An antibody Fv against a yippee-like protein

An aspartate on a loop of Protein yippee-like, from Trypanozoon, faced two arginines of the starting antibody Fv. Around it the target offered aromatic side chains, a histidine and exposed backbone. All structures and binding effects described here were predicted by computer, and none was measured in a laboratory.

Target sequence: MVQRIRVLHCGVDSYGCGHCGAYFCDKSDVISRNFNGKFGKAYLVSRCFNFYFGPAEEKELMTGKHIVRDAFCSNCDSYFGWTYDFAYEDKERYKVSRFVVERQLLQAIAAGPAAGS

Starting Fv: VH: EVQLQQSGAELVKPGASVKLSCTASGFTSSILSIHWVKQRPEKGLEWIGRIRREDGNTKYDPKFQDKATITADTSSNTAYLQLSSLTSEDTAVYYCAGTDKYALAYWGQGTTLTVSS VL: DIQMTQSPASLSASVGETVTITCRASGNIGYYFAWYQQKQGKSPQLLVYNVNNLADGVPSRFSGSGSGTQYSLKINSLQPEDFGSYYCQHDYNGYYTFGGGTKLEIK

The two are predicted to dock like this:
Amino acid sequence: MVQRIRVLHCGVDSYGCGHCGAYFCDKSDVISRNFNGKFGKAYLVSRCFNFYFGPAEEKELMTGKHIVRDAFCSNCDSYFGWTYDFAYEDKERYKVSRFVVERQLLQAIAAGPAAGS
Amino acid sequence: EVQLQQSGAELVKPGASVKLSCTASGFTSSILSIHWVKQRPEKGLEWIGRIRREDGNTKYDPKFQDKATITADTSSNTAYLQLSSLTSEDTAVYYCAGTDKYALAYWGQGTTLTVSS
Amino acid sequence: DIQMTQSPASLSASVGETVTITCRASGNIGYYFAWYQQKQGKSPQLLVYNVNNLADGVPSRFSGSGSGTQYSLKINSLQPEDFGSYYCQHDYNGYYTFGGGTKLEIK
């Protein structure tokens, strides 16, 4: 059994879980803002922290068949997006191992203010 | 079709401990966490806590922090609820329930625990 | 620590009527809110998740609504099989809280 380590953000503008505020990714990790999820606008990001995956599922998306896993906040279990394990269409393979995060399920985390600033 | 099968009724004496079980079958990969819920006839439903399937992480309602221990055996798809230092206040029906990713979508049949001298 | 007050505690109505059950929280609880039905002698069953989404197999006469501190379950055209108890539930940072319940009796 592997104990999960919570990653803390390091003073940059970022996105975290909309439910509990756990850090997910830096705003600079956003690759594309031209995705859509179940809840509107979604972002393709290069990496995430403080998450775990659900089961792999084969899905027929607008861009073809993919194998995906839903992503959940490791602090509060809230769904926030998914990852691509596999894309059957070659032109879609740039998404593999990257995350789609649903903007409405995030909150912005400001680069931490100093006390008395 | 996910099914949660709970262990049989228990009659125990005050001061003892008991361990209840909940075994999942069917499409069990859709279950993200197993939750335990207490129901006394006049008190409605009380959430005890949950164990996450992916890493065994637990959360408890503070009222049950020193009463309940939730464990799991992933190889048998079985979750356990251990209740210690039993009193008459622990007499209740105990349900296990599984989350899909939004809510408690799957419920076991309940286990009746009677704590009597 | 957010407290939930579910009302009414009991309710009697005739087949065909429309009823509303309400849960009120002591603070904002947002999107992570669900409703469950428990028929006599049976386990609870999920009715509504994420405020207003019906679980699979739930008739469209059920609907959920709400925001902020107040959430409601509405049952249009009440049927004999709808009697039983109803519970709201919210999820705060992964900690669940159920409302006190509403016993719905059909005349």
């Amino acid at each position: 059994m592997v104990q999960r380590i919570r990653v803390l953000h390091c003073g940059v503008d970022s996105y975290g879980c909309g439910h509990c505020g756990a850090y997910f990714c830096d705003k600079s990790d956003v690759i594309s803002r031209n995705f859509n999820g179940k809840f509107g606008k979604a972002y393709l990001v290069s990496r995430c922290f403080n998450f775990y995956f659900g089961p792999a599922e084969e899905k027929e998306l607008m861009t073809g068949k993919h194998i995906v896993r839903d992503a959940f906040c490791s602090n509060c279990d809230s769904y926030f997006g998914w990852t691509y394990d596999f894309a059957y269409e070659d032109k879609e393979r740039y998404k593999v191992s990257r995350f789609v995060v649903e903007r409405q399920l995030l909150q912005a985390i400001a680069a931490g203010p100093a006390a008395g600033s | 079709e996910v099914q949660l099968q709970q262990s049989g009724a228990e009659l125990v004496k005050p001061g003892a401990s008991v361990k209840l079980s909940c075994t999942a079958s069917g499409f069990t990969s859709s279950i993200l966490s197993i939750h335990w819920v207490k129901q006394r006839p006049e008190k409605g439903l009380e959430w005890i806590g949950r164990i996450r399937r992916e890493d065994g992480n637990t959360k408890y309602d503070p009222k049950f922090q020193d009463k309940a221990t939730i464990t799991a055996d992933t190889s048998s798809n079985t979750a356990y609820l251990q209740l210690s230092s039993l009193t008459s206040e622990d007499t209740a029906v105990y349900y296990c329930a599984g989350t899909d990713k939004y809510a408690l979508a799957y419920w076991g049949q309940g286990t009746t625990l009677t704590v009597s001298s | 620590d957010i407290q939930m007050t579910q009302s009414p505690a009991s309710l009697s109505a005739s087949v065909g009527e429309t009823v509303t059950i309400t849960c009120r929280a002591s603070g904002n609880i947002g999107y992570y809110f669900a409703w469950y039905q428990q028929k006599q002698g049976k386990s609870p069953q999920l009715l509504v998740y994420n405020v207003n989404n019906l679980a699979d197999g739930v008739p469209s006469r059920f609907s959920g609504s709400g925001s902020g501190t107040q959430y409601s379950l509405k049952i249009n055209s009440l049927q004999p099989e709808d009697f039983g108890s109803y519970y709201c539930q919210h999820d705060y940072n992964g900690y669940y809280t159920f409302g006190g319940g509403t016993k719905l009796e059909i005349k």

HC and LC mark the antibody's heavy and light chains, each numbered sequentially, and residues without either label belong to the target. The aspartate was D77, and its salt-bridge partners were HC R50 and HC R52. HC E54 and HC D55 paired with R4, HC K101 paired with D70, and the light chain gathered around H19. Each mutant was made from, and compared with, the best design so far, called the parent.

With HC R52→F, the Fv was predicted to bind much more loosely. This CDR-H2 arginine had lain against Y52 and S74, hydrogen-bonded to the S74 backbone and paired with D77, though it also sat near the like charge of R4. Phenylalanine could supply neither polar bond, which probably mattered more than relief from R4. The mutant had no reliable placement on the target.

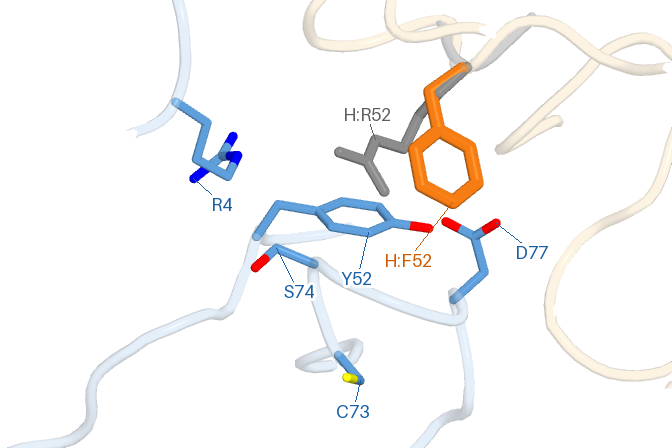
HC R52→F, overlaid on the parent's pose near R4, Y52, S74 and D77, with the old side chain gray, the new one orange and target residues blue. Dashes in these pictures mark polar contacts in a single prediction; the text follows the consensus of the predictions, so the two can differ.

The computed effect of HC R52→H on binding was strongly negative. Histidine can donate a hydrogen bond, but it is shorter and mostly uncharged at neutral pH, so it probably could not serve both S74 and D77. The complex was again too uncertain to show new contacts.

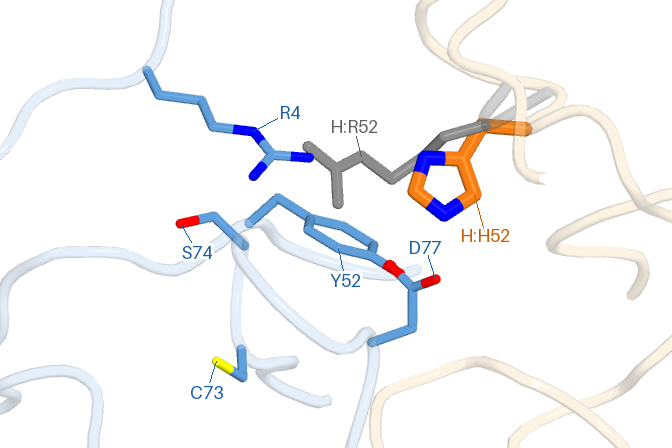
HC R52→H with target R4, Y52, S74 and D77.

The predicted outcome of LC Y32→P was a large loss of binding. The CDR-L1 tyrosine had rested against H19 and S78. Proline removed the aromatic ring and would restrict the loop's backbone, and either could explain why no dependable pose emerged.

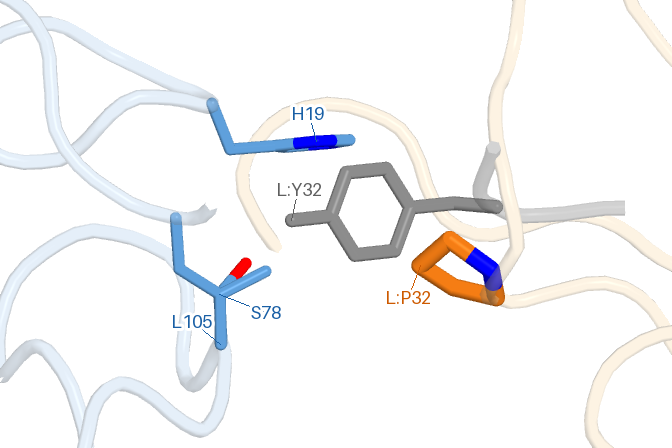
LC Y32→P with target H19, S78 and L105.

For LC Y32→F, the modelled result against the parent was a heavy loss, with no trustworthy pose. Phenylalanine kept the ring and lacked only the hydroxyl. That pointed to a role for the hydroxyl, but the parent showed no hydrogen bond from it, so the contacts left this result unexplained.

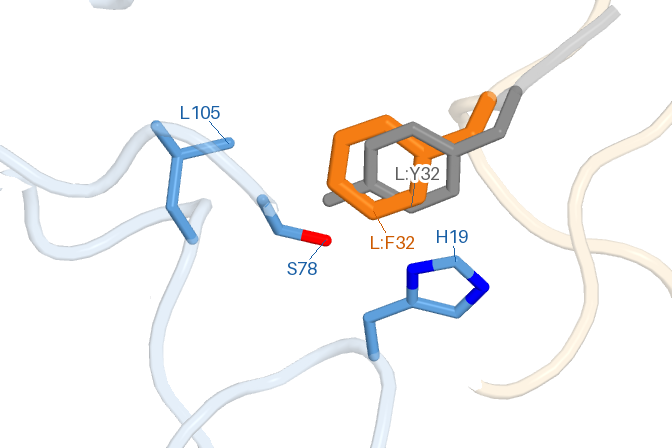
LC Y32→F beside target H19, S78 and L105.

LC Y32→H together with LC G94→D was predicted to be highly unfavorable for binding, and the Fv's position became uncertain. Histidine offered H19 and S78 a smaller ring, while aspartate added bulk and charge where a CDR-L3 glycine had only grazed H19 and C76. Either change could have been responsible.

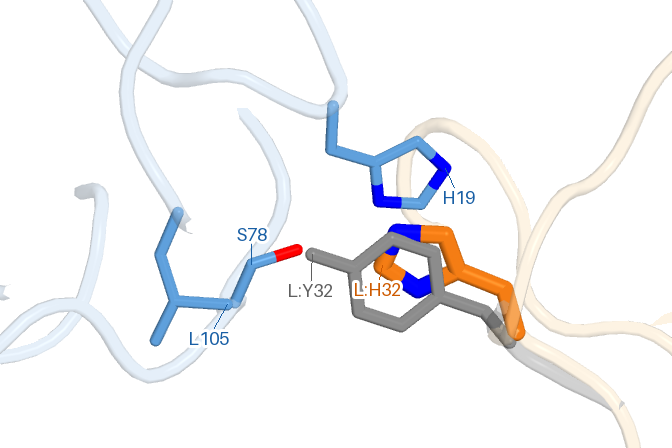
LC Y32→H, overlaid on the parent's pose near target H19, S78 and L105.

When HC R52→K was made, predicted recognition of the target deteriorated sharply, leaving no credible pose. Lysine kept the positive charge, so charge alone seemed insufficient. Arginine's flat guanidinium group can lie against a ring while donating hydrogen bonds in several directions, which probably let it engage Y52, S74 and D77 at once. The starting design remained the parent.

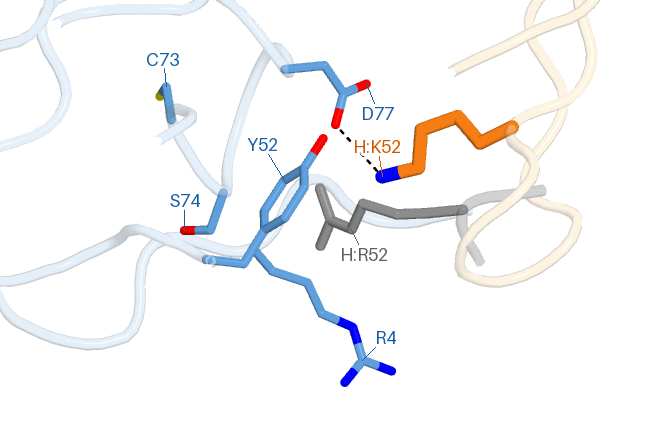
HC R52→K among target R4, Y52, S74 and D77.

With HC N57→D and LC N93→V, the Fv was predicted to bind more tightly. HC position 57, in CDR-H2, had no lasting target contact before or after. In CDR-L3, valine kept the asparagine's backbone hydrogen bond to H19 and its contact with C20, and added packing against H19. A compact nonpolar side chain plausibly suited that surface, though neither change was tested alone. This mutant became the parent.

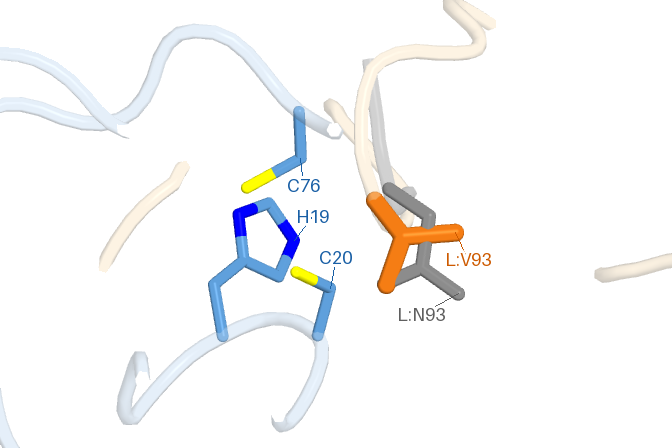
LC N93→V with target H19, C20 and C76.

The modelled effect of HC D55→L with LC Y92→D was strongly negative, and no reliable complex formed. Leucine could not replace the CDR-H2 aspartate's salt bridge to R4. In CDR-L3, a charge replaced a tyrosine that had only brushed H19. The missing salt bridge was a plausible cause, but the two changes could not be separated.

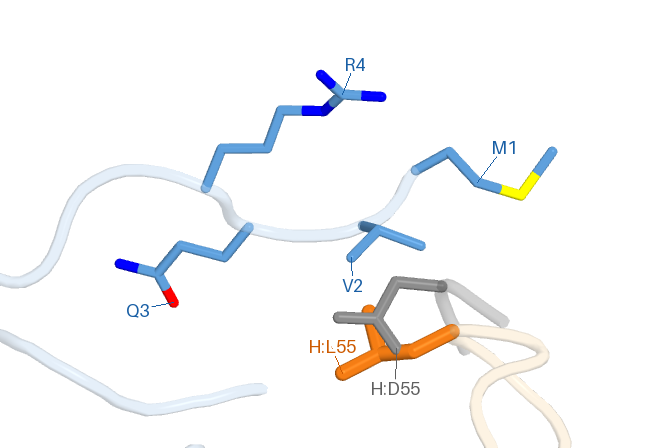
HC D55→L beside target M1, V2, Q3 and R4.

The computed outcome of HC S29→F with HC R52→I was a large loss of binding, with no dependable pose. The CDR-H1 serine had made only glancing contact with P55, while isoleucine lacked the arginine's means of bonding to S74 and D77. Given the earlier HC R52 mutants, the isoleucine could have accounted for the loss, so little was learned about phenylalanine at HC position 29.

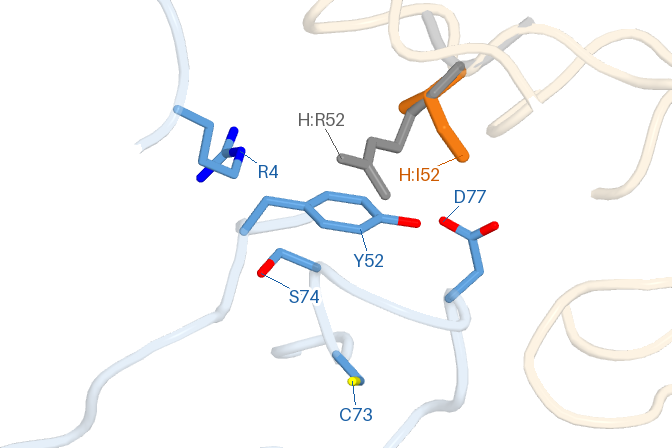
HC R52→I, overlaid on the parent's pose near target R4, Y52, S74 and D77.

For HC R50→N with HC D55→T, the predicted result relative to the parent was a severe loss, and the binding mode was unresolved. These CDR-H2 residues had formed salt bridges to D77 and R4, respectively. Both replacements were polar but neutral, suggesting that hydrogen-bonding ability did not make up for the lost charges, although their separate costs were unknown.

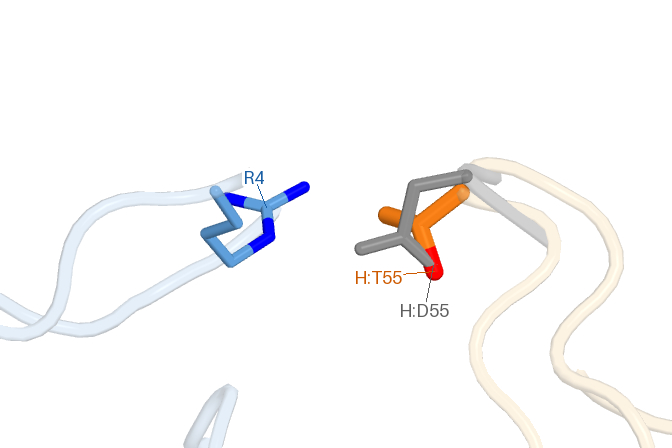
HC D55→T, overlaid on the parent's pose near target R4.

LC D91→G was predicted to be unfavorable for binding. The CDR-L3 aspartate had packed against H19 and hydrogen-bonded to it through the backbone, whereas glycine held no stable contact. LC Y32 also lost its packing on H19, LC V93 its backbone bond to H19, and HC K101 its contact with Y79 in the parent. The aspartate may therefore have helped hold the surrounding loops in shape, since even backbone bonds depend on side chains to position them.

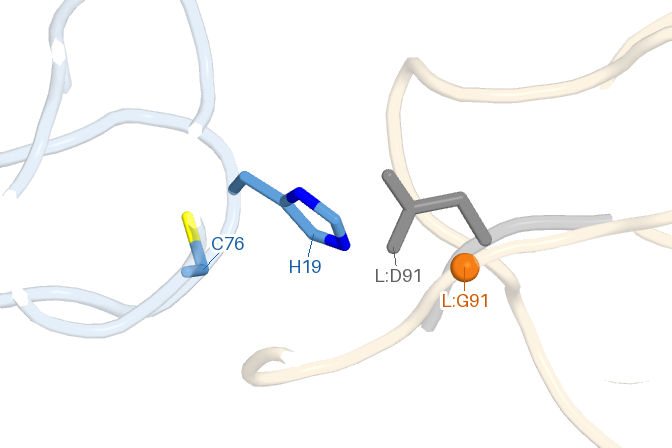
LC D91→G with target H19 and C76.

When LC Y31→L and LC D91→W were made, modelled recognition of the target deteriorated. In CDR-L1, leucine settled against F39, which tyrosine had scarcely reached. Tryptophan lay against D77 and S78 but gave up the aspartate's contacts with H19, and LC V93 stopped packing on H19 too. As with glycine, a weaker hold on H19 was the likely cost, and the new contacts apparently did not repay it.

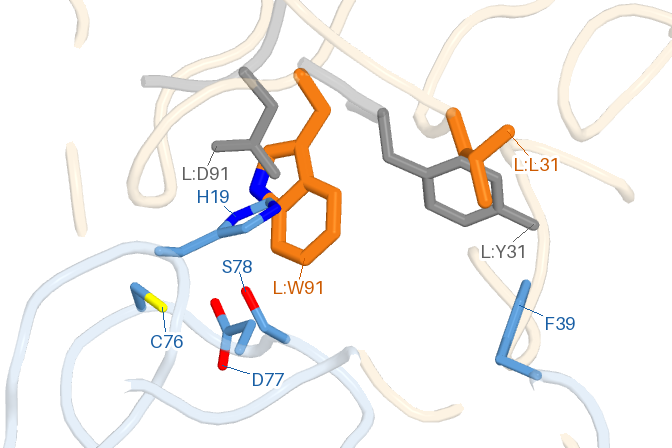
LC Y31→L and LC D91→W with target H19, F39, D77 and S78.

With LC Y32→P, now made in the parent carrying HC D57 and LC V93, the Fv was predicted to bind far more loosely. This time the contacts could be read. Proline still touched H19 but did not reach S78 as tyrosine had, and LC V93 lost its packing on H19. The tyrosine thus seemed to support its neighbor's fit as well as making contacts itself.

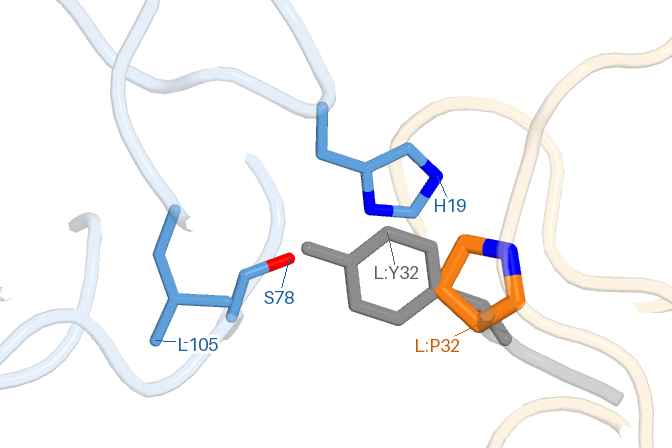
LC Y32→P near target H19, S78 and L105.

The predicted effect of HC S29→E with LC Y31→I was positive. Glutamate packed against P55, which serine had hardly touched, probably because its longer side chain could span the gap. It formed no salt bridge. Isoleucine traded the tyrosine's faint contact with F39 for an equally faint one with L105. The P55 contact was the more visible gain, but credit belonged to the pair, and both changes passed into the new parent.

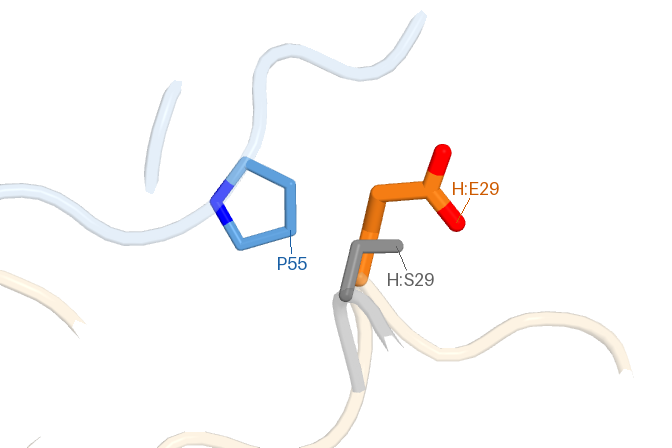
HC S29→E beside target P55.

The modelled outcome of HC R52→K with LC Y49→L was a large loss of binding, with no credible pose. In this parent the arginine still engaged Y52, the S74 backbone and D77, while the framework tyrosine only skimmed K38. Lysine alone had already been very costly, so the leucine's own effect could not be judged.

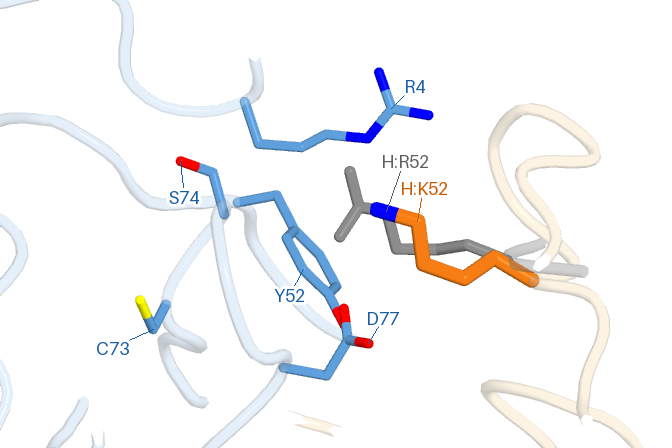
HC R52→K near target R4, Y52, S74 and D77.

For HC R52→F, repeated in the current parent, the computed result was again a heavy loss, with the Fv's placement uncertain. The gains made elsewhere apparently could not compensate for removing the arginine's bonds to S74 and D77.

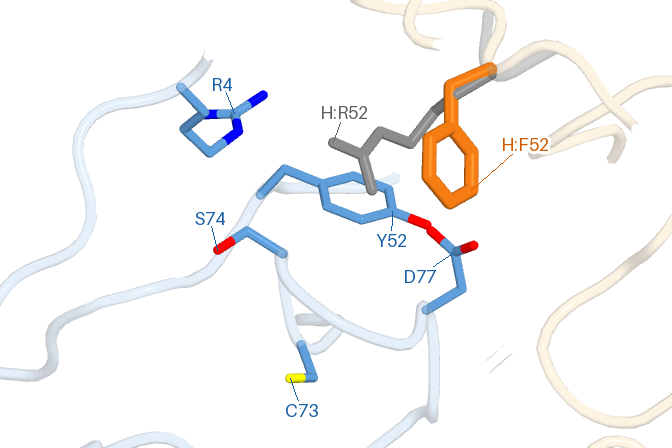
HC R52→F, overlaid on the parent's pose beside target R4, Y52, S74 and D77.

HC T99→K was predicted to be favorable for binding. The CDR-H3 threonine had no persistent target contact, while lysine just reached D77. No salt bridge appeared, so the benefit may have come from longer-range attraction to that aspartate. This single change was kept.

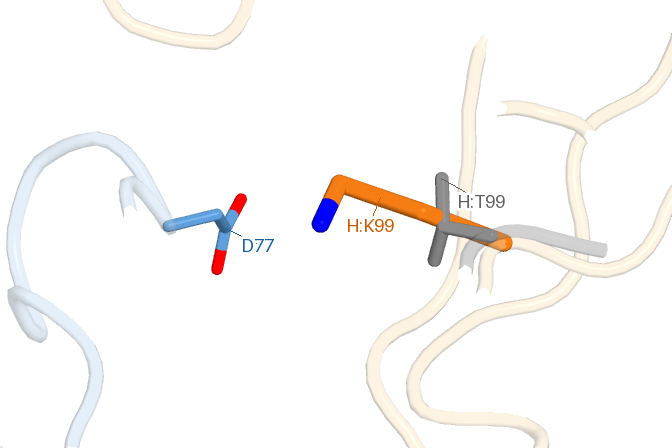
HC T99→K with target D77.

That mutant was the best design overall, carrying HC S29→E, HC N57→D, HC T99→K, LC Y31→I and LC N93→V. It was predicted to bind far better than the starting Fv, and its interface was modelled with confidence.

Final Fv: VH: EVQLQQSGAELVKPGASVKLSCTASGFTESILSIHWVKQRPEKGLEWIGRIRREDGDTKYDPKFQDKATITADTSSNTAYLQLSSLTSEDTAVYYCAGKDKYALAYWGQGTTLTVSS VL: DIQMTQSPASLSASVGETVTITCRASGNIGIYFAWYQQKQGKSPQLLVYNVNNLADGVPSRFSGSGSGTQYSLKINSLQPEDFGSYYCQHDYVGYYTFGGGTKLEIK

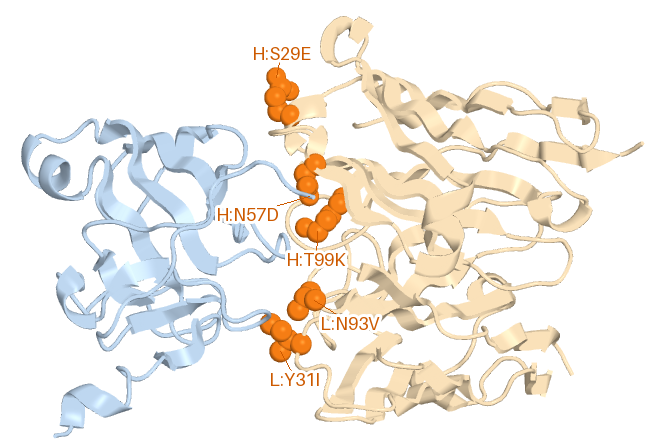
The final complex, with the target pale blue, the binder pale orange and the side chains that differ from the start as orange spheres.

Overall, the predictions favored a binder that met D77 with positive charge and H19 with close packing and backbone hydrogen bonds. HC position 52 needed arginine, which engaged Y52, S74 and D77 together, with HC R50 alongside and a lysine at HC position 99 nearby. Around H19, the preferred residues were tyrosine at LC position 32, aspartate at LC position 91 and, on the evidence of a paired change, valine at LC position 93.

The best model also met R4 with acidic HC E54 and HC D55, and D70 with basic HC K101. HC L32 and HC K101 covered F72, HC K59 bonded to the N75 backbone, HC Y102 lay against K38 and F39, and HC E29 reached P55. Several of these were never varied, so their support was structural only.

The predictions argued against replacing HC R52 or LC Y32, even with similar residues, and against glycine or tryptophan at LC position 91. Removing the charges of HC R50 or HC D55 also looked costly, though only paired changes tested this. The predicted gains came from positions with few or no side-chain interactions to lose, while the salt bridges and the hold on H19 stayed intact.